User: A phenylalanine on one of the target's helices, with leucines and isoleucines nearby, is the landmark of this site. The target is a winged helix-turn-helix domain-containing protein from Clostridium, possibly just one domain of it, and the binder is an 89-residue minibinder.

Target: MRNNAEVLSLSIDSLNYILDKLKLLDKGNIELIEFKKSIEALKTNDLKSLIINCEDDYKTKNNDKDLDYKKININYSKRTIYIDKKEVRLTPKEFDILYVLSSNRGTIFSKEEIYKAVWKTDYVVDDSNIMAHIRRLRKKIEKDPMNPEYIITIWGVGYKFN

Starting binder: SKERREIIREFRRYRRELRELLRETRREAKKASGKNKEILSLLAMALALILSALSQIDPGSVSAKQVKQLKKVIRSGRKILKKIIKQEQ

Structure prediction before any mutation:
Amino acid sequence: MRNNAEVLSLSIDSLNYILDKLKLLDKGNIELIEFKKSIEALKTNDLKSLIINCEDDYKTKNNDKDLDYKKININYSKRTIYIDKKEVRLTPKEFDILYVLSSNRGTIFSKEEIYKAVWKTDYVVDDSNIMAHIRRLRKKIEKDPMNPEYIITIWGVGYKFN
Amino acid sequence: SKERREIIREFRRYRRELRELLRETRREAKKASGKNKEILSLLAMALALILSALSQIDPGSVSAKQVKQLKKVIRSGRKILKKIIKQEQ
């Protein structure tokens, strides 16, 4: 039984990821192809506006604005982070993971998604590497890494920035 | 207007149908194995994301085109579920 709150927030990026994974599974499967087409039609016609109305300001993520939330402050262009007004130094990979998650708040990213986005590759060599990076990142930015408030595990699905 | 009320009624109907489809998809995903389990799990995640978005929308702001497209999504998702149920028998 999953004890973590499994909160799935709709975002176009999360839905696109799901559809891409279905593409890998749907070779020759007409029903999956039809489902993907119906979702794509919804996206191009109306879903984007539905997602924007239901999520954080998607335009803020695209405008490269700094994050100022609770006690965390992130300057994306300078790649600097402050916790409670004190600078925290992250490795390049730790920052890139934080960037992917925090610039897409509410979007759930699987380990594979994070790996591909951060390592810029279609090949996943060792996705346990993501768990280790999340652990180290939590140790640096969470007040209590065992009860995180920024980087949330969605059990069985992946990670999101709260 | 009468048209607006019908659009709202159809939106609420399809939102309920989506919720039912999601519940059924999750139930069948627990029973399934291998590739079929992966497909149903991904389908359930997609349906859950769409349902979450719809639950936060004012029904009065929904267009007839959006309702029609939602119906197509439900139909296509149901076809996937039906086919996998048959394969698992």
């Amino acid at each position: 039984m999953r004890n973590n709150a499994e909160v799935l927030s709709l975002s176009i990026d999360s839905l696109n990821y799901i559809l891409d994974k279905l593409k890998l599974l749907d070779k020759g499967n007409i029903e999956l192809i039809e489902f993907k087409k119906s979702i794509e039609a919804l996206k191009t016609n109306d879903l984007k506006s539905l997602i924007i109305n239901c999520e954080d300001d998607y335009k803020t993520k695209n405008n490269d604005k700094d994050l100022d939330y609770k006690k965390i402050n992130i300057n994306y262009s300078k790649r600097t982070i402050y916790i409670d007004k004190k600078e925290v130094r992250l490795t390049p990979k730790e920052f890139d993971i934080l960037y992917v998650l925090s610039s897409n708040r509410g979007t759930i990213f699987s380990k594979e998604e994070i790996y591909k986005a951060v390592w810029k590759t279609d090949y996943v060599v060792d996705d346990s590497n993501i768990m280790a990076h999340i652990r180290r990142l939590r140790k640096k930015i969470e007040k209590d890494p065992m009860n995180p408030e920024y980087i949330i595990t969605i059990w069985g699905v992946g990670y999101k920035f709260n | 207007s009468k048209e607006r009320r019908e659009i709202i009624r159809e939106f609420r109907r399809y939102r309920r149908e989506l919720r039912e489809l999601l519940r059924e998809t999750r139930r069948e995903a627990k029973k399934a194995s291998g590739k079929n389990k992966e497909i149903l799990s991904l389908l359930a995640m997609a349906l859950a994301l769409i349902l979450s978005a719809l639950s936060q929308i004012d029904p009065g702001s929904v267009s007839a085109k959006q309702v029609k497209q939602l119906k197509k999504v439900i139909r296509s998702g149901r076809k996937i579920l039906k086919k996998i149920i048959k394969q698992e028998q």

How do they fit together?

Reply: Every structure and every effect on binding described here is computed rather than measured. The binder's second and third helices lie against a largely hydrophobic surface, with binder L43, A46, L47, S76 and I80 around that phenylalanine, target F35. Each trial makes one replacement in the template, meaning the best design so far.

User: With Q to R at position 66, is the binder predicted to lose affinity?

Reply: No, predicted affinity is about preserved. On the third helix, Q66 rests against target D46, whereas the arginine only grazes target L42. The binder settles differently, and its K35 loses a hydrogen bond to the backbone of target L25. The template keeps glutamine.

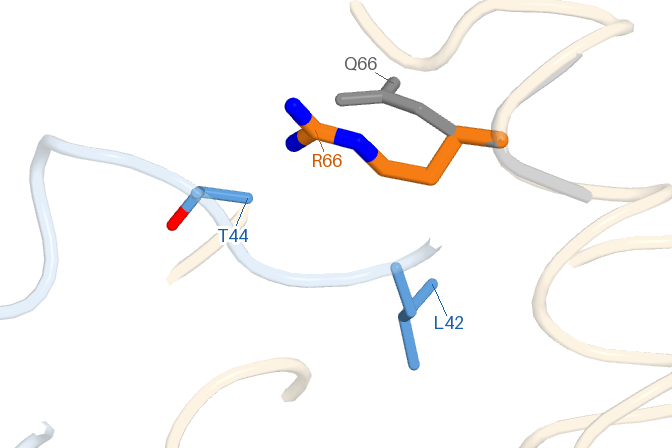
Q to R at position 66 near target L42 and T44, with the old binder overlaid on the new pose, the old side chain gray, the new one orange and target residues blue. Here and below, any dashes link polar atoms that lie close in one sampled model; the discussion ignores those that don't recur across predictions.

User: Does S to I at position 41 leave predicted binding intact?

Reply: Yes, and it greatly improves the prediction. The serine, on the second helix, has no lasting contact, while isoleucine lies against target E112, E113 and K116, probably using the hydrocarbon stems of those charged side chains. The binder repositions: its R26 gains a hydrogen bond to the backbone of target I108 and a salt bridge with E113, and its K37 pairs with target E112. This becomes the template.

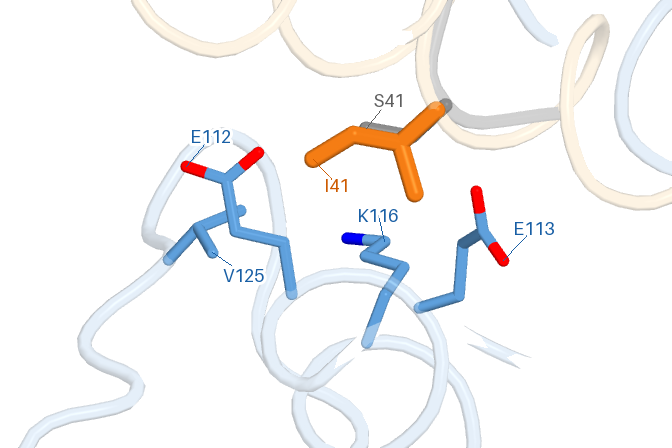
S to I at position 41 with target E112, E113, K116 and V125, the old binder overlaid on the new pose.

User: Is A to L at position 48 expected to raise affinity?

Reply: No, it reduces predicted affinity. This second-helix alanine just brushes target T107 and I108, and leucine presses against T107 and F109. Some contacts appear elsewhere, but binder M45 loses target F109, binder L49 loses target N104, and the K37 salt bridge goes. The extra bulk may displace its neighbours, so alanine stays.

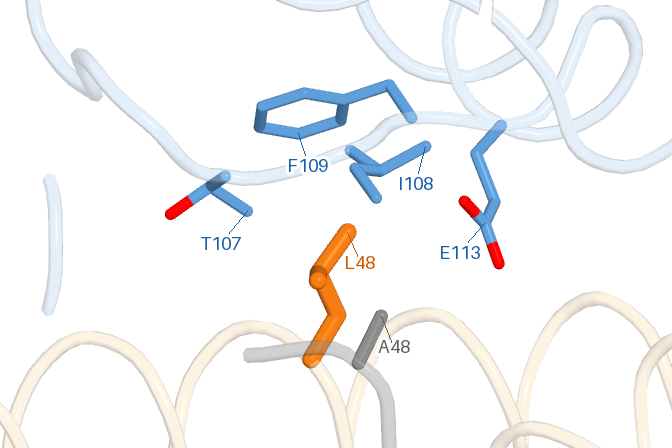
A to L at position 48 with target T107, I108, F109 and E113.

User: Does L to T at position 49 undermine the template's modelled binding?

Reply: Yes, severely, in the prediction. From the second helix, L49 reaches target S14, L15, N104, T107 and F109. Threonine touches S11 and L15 and hydrogen-bonds to N104, but gives up the rest. A polar bond seems a poor exchange for leucine's hydrophobic reach, and the replacement is dropped.

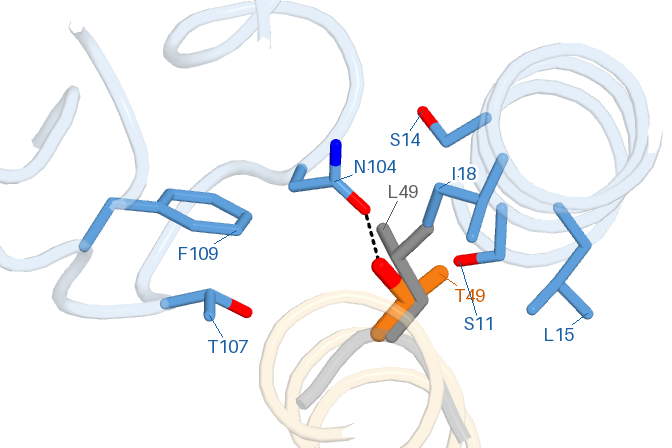
L to T at position 49 with target S14, L15, N104, T107 and F109.

User: How would predicted binding shift with K to Y at position 79?

Reply: It would likely weaken a great deal. K79, on the third helix, forms a salt bridge with target E34. Uncharged tyrosine leans on target E31 instead, and the distant bridge from binder K37 also disappears. This acidic spot appears to want a positive charge, and lysine remains.

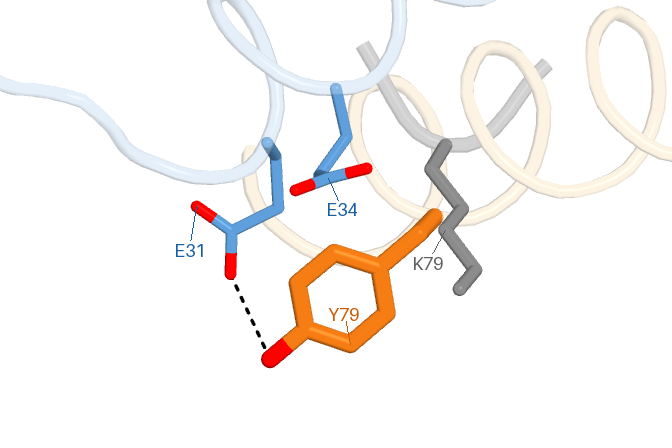
K to Y at position 79 with target E31 and E34.

User: Will K to G at position 37 let the binder engage more strongly in the model?

Reply: No, about as strongly, by the prediction. Glycine gives up this second-helix lysine's salt bridge with target E112 and its contact with V125. Meanwhile binder K30 meets target E112, and binder Q56 meets target V7, which may compensate. The bridge looks dispensable, though the template is unchanged.

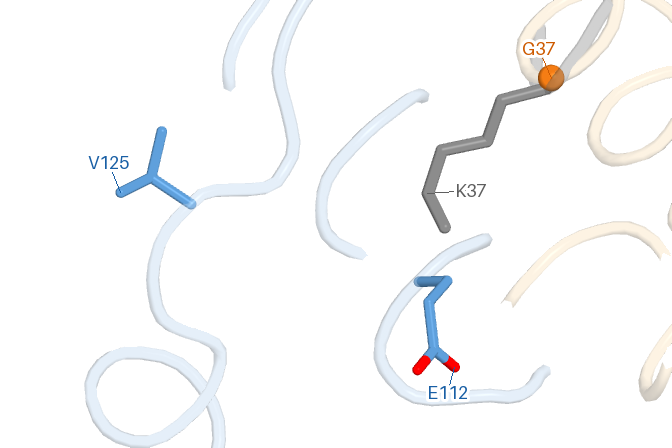
K to G at position 37 with target E112 and V125.

User: With E to K at position 38, is affinity predicted to fall?

Reply: Yes, predicted affinity falls sharply. E38, on the second helix, touches target L25 and Y123 and forms a salt bridge with K116, despite sitting near the like charge of D122. The lysine variant cannot be placed reliably, so its contacts are unknown. Repulsion from target K116 is a plausible cause, and glutamate stays.

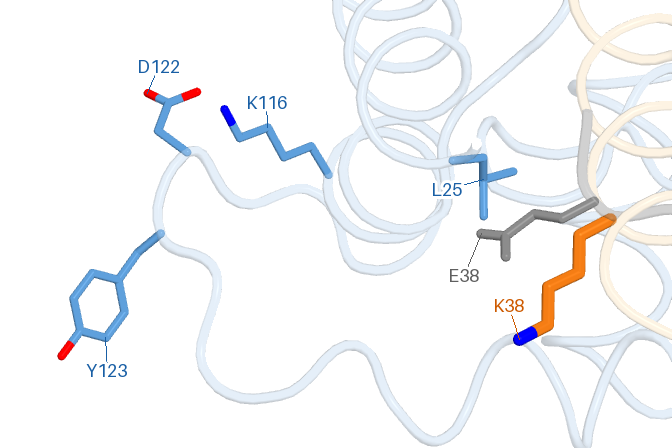
E to K at position 38 with target L25, K116, D122 and Y123.

User: Does L to Y at position 49 leave modelled binding intact?

Reply: No, it impairs predicted binding. Tyrosine keeps leucine's contacts with target S14, L15, N104 and F109 and adds I18, but loses T107, while binder M45 loses target F109. The ring may fill the space but fit it less well, so leucine is retained.

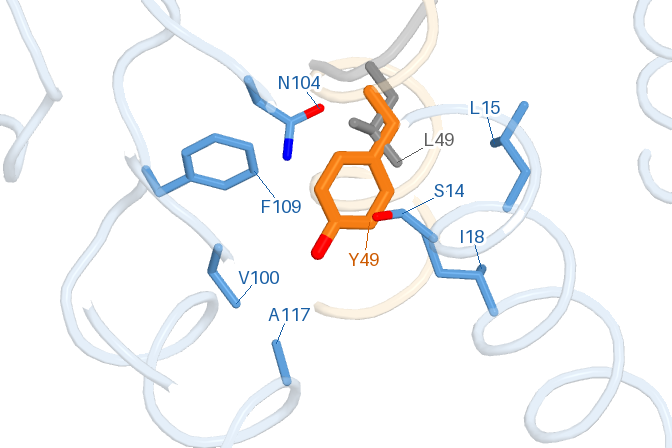
L to Y at position 49 with target S14, L15, I18, N104 and F109.

User: Is K to L at position 30 a predicted gain in affinity?

Reply: No, predicted affinity drops. This first-helix lysine skims target E112, and leucine finds no stable partner. Contacts are gained elsewhere, including a hydrogen bond from binder Q69 to the backbone of target S38, so the contacts do not readily explain the loss. The template keeps lysine.

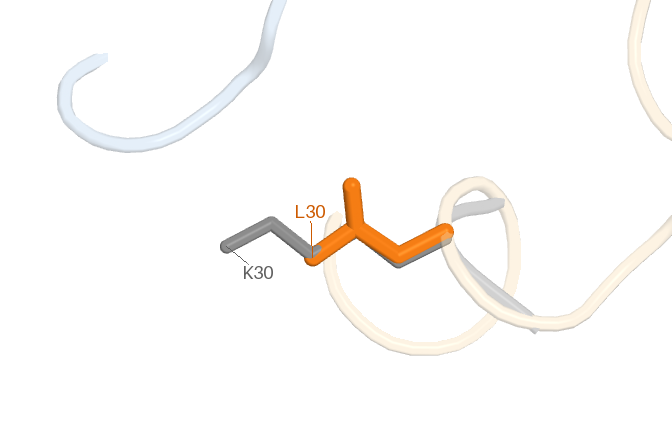
K to L at position 30, the old binder overlaid on the new pose, with no target residue close enough to draw.

User: Does A to L at position 53 undermine what the template does well in the model?

Reply: Yes, it weakens predicted binding. Late in the second helix, A53 lightly touches target L8 and L47. Leucine sits firmly against both and against S11, and binder I50 gains target L15. Closer contact may mean crowding here, and the replacement is not kept.

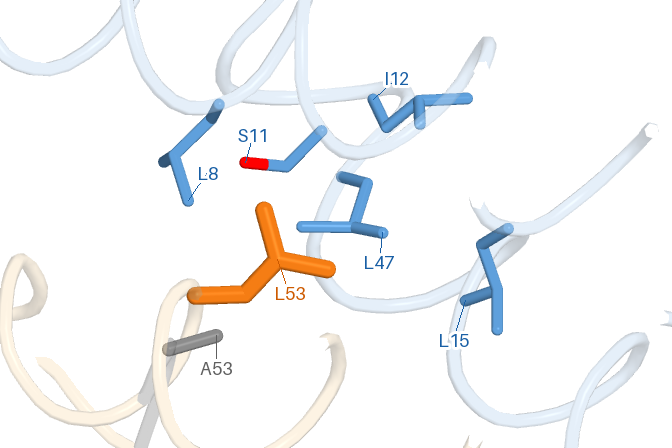
A to L at position 53 with target L8, S11 and L47.

User: How would modelled binding change if the binder took on I to A at position 57?

Reply: It would probably strengthen. This residue, in the loop after the second helix, lies against target L50 both before and after. The contacts do not account for the gain, though a smaller side chain might let the loop settle more easily. A57 joins I41 in the template.

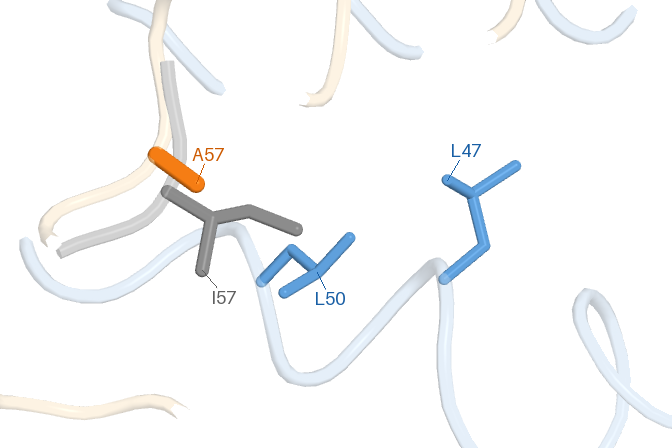
I to A at position 57 with target L47 and L50.

User: Will A to I at position 53 make for stronger predicted engagement?

Reply: No, the binder is predicted to engage far less strongly. Like leucine, isoleucine turns alanine's light touch into close contact with target L8, S11 and L47. Both results suggest limited room, and isoleucine's branch next to the backbone may be especially awkward in a helix. Alanine stays.

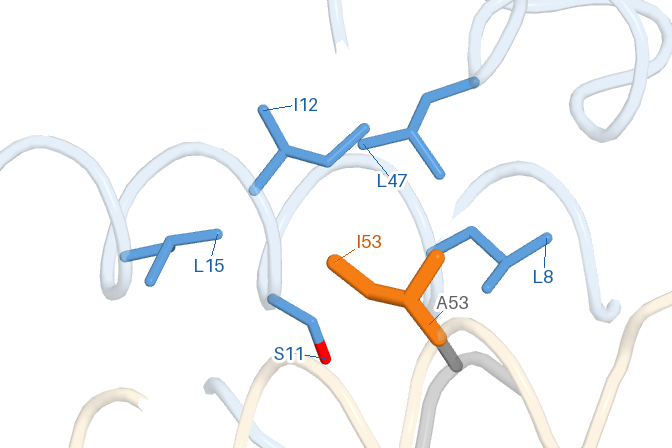
A to I at position 53 with target L8, S11 and L47.

User: With Q to L at position 56, is the binder expected to lose affinity?

Reply: Yes, predicted affinity is lower. At the end of the second helix, Q56 grazes target V7 and R105. Leucine lies against N4 and V7 instead, and binder K37 loses target V125. This partly polar edge may suit glutamine better, and the template keeps it.

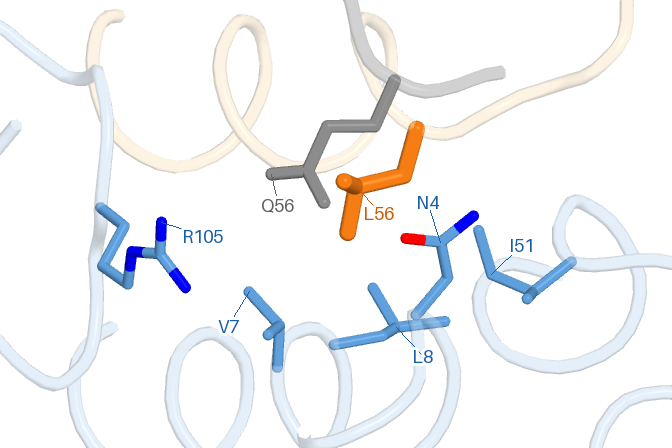
Q to L at position 56 with target N4, V7 and R105.

User: Does L to A at position 49 leave predicted binding intact?

Reply: No, it badly impairs predicted binding. Of leucine's partners on the target, alanine keeps only L15, and binder S52 also loses target T107. Leucine stays. With both small residues faring much worse and tyrosine worse, the pocket seems to need filling with the right shape.

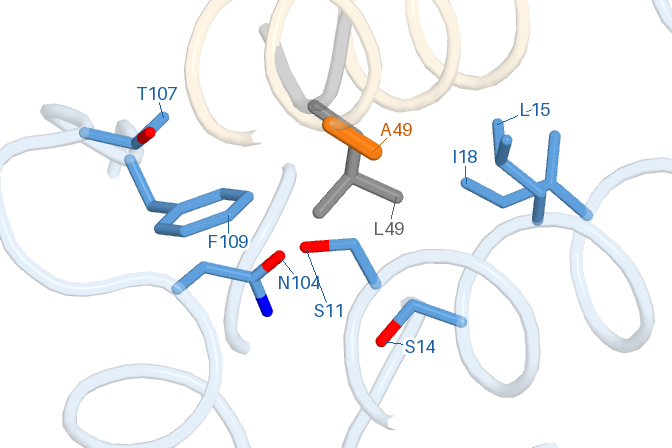
L to A at position 49 with target S14, L15, N104, T107 and F109.

User: Is K to R at position 72 expected to raise affinity?

Reply: No, predicted affinity is essentially unchanged. Either side chain on the third helix only brushes target S38, so exchanging one positive residue for another probably matters little. Lysine remains.

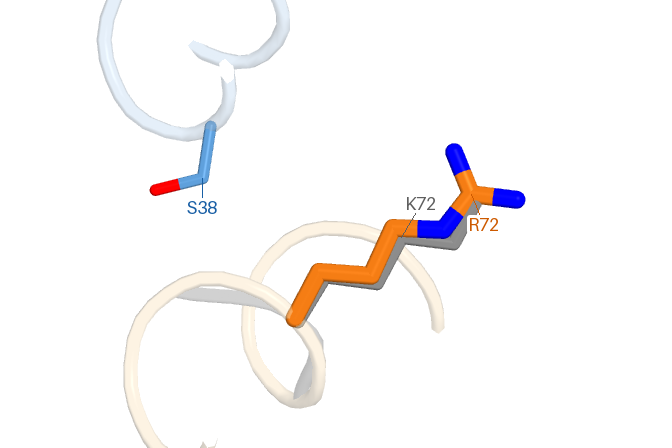
K to R at position 72 with target S38.

User: Does I to L at position 80 undermine the template's modelled binding?

Reply: No, it builds on it, with stronger predicted binding. Both residues lie against target E31, L32 and F35. Elsewhere, binder Q69 gains target A41 and a hydrogen bond to the S38 backbone, while binder I50 moves from target I39 to L42. Leucine may seat the third helix better, although that hydrogen bond also appears with the unfavorable leucine at position 30. L80 enters the template.

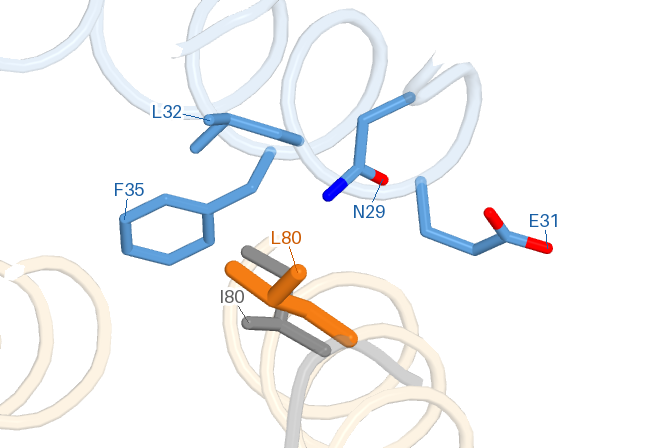
I to L at position 80 with target E31, L32 and F35.

User: How would predicted binding shift with K to N at position 65?

Reply: It would probably not shift. This third-helix lysine skims target N45 and D46, and asparagine hydrogen-bonds to D46. However, binder Q69 loses its hold on target S38, A41 and L42, which may cancel the gain. The template keeps lysine.

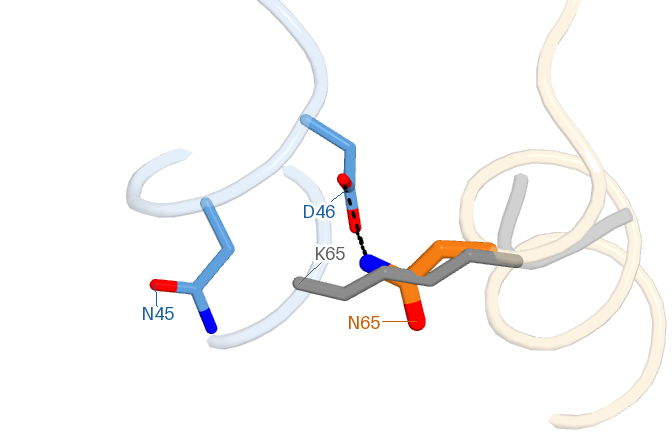
K to N at position 65 with target N45 and D46.

User: Which design comes out best, and what does this target want?

Reply: The best carries S to I at position 41, I to A at position 57 and I to L at position 80. It is predicted to bind far better than the starting design, with a confidently modelled interface.

Final binder: SKERREIIREFRRYRRELRELLRETRREAKKASGKNKEILILLAMALALILSALSQADPGSVSAKQVKQLKKVIRSGRKLLKKIIKQEQ

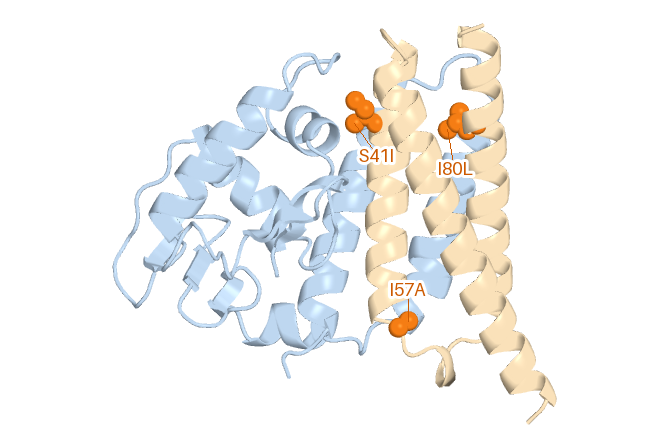
The final complex, with the target pale blue, the binder pale orange and side chains that differ from the start as orange spheres.

The predictions favor a hydrophobic second helix, with leucine at binder position 49 between target L15 and F109, and isoleucine at 41 against target E112, E113 and K116. They prefer leucine to isoleucine at binder position 80, beside target F35. Binder L42, L43, M45, L47, I50 and V73 also line the modelled interface, though no trial tests them.

Around that core, the predictions favor an acidic residue at binder position 38 facing target K116, and a basic one at 79 facing target E34. Alanine does better than the larger residues tried at binder positions 48, 53 and 57, while 37, 65, 66 and 72 tolerate the replacements tried. In the binder, the predictions argue against shrinking L49 or swapping it for tyrosine, crowding 48 or 53, reversing the charge at 38, placing tyrosine at 79, and putting leucine at the edge positions 30 and 56.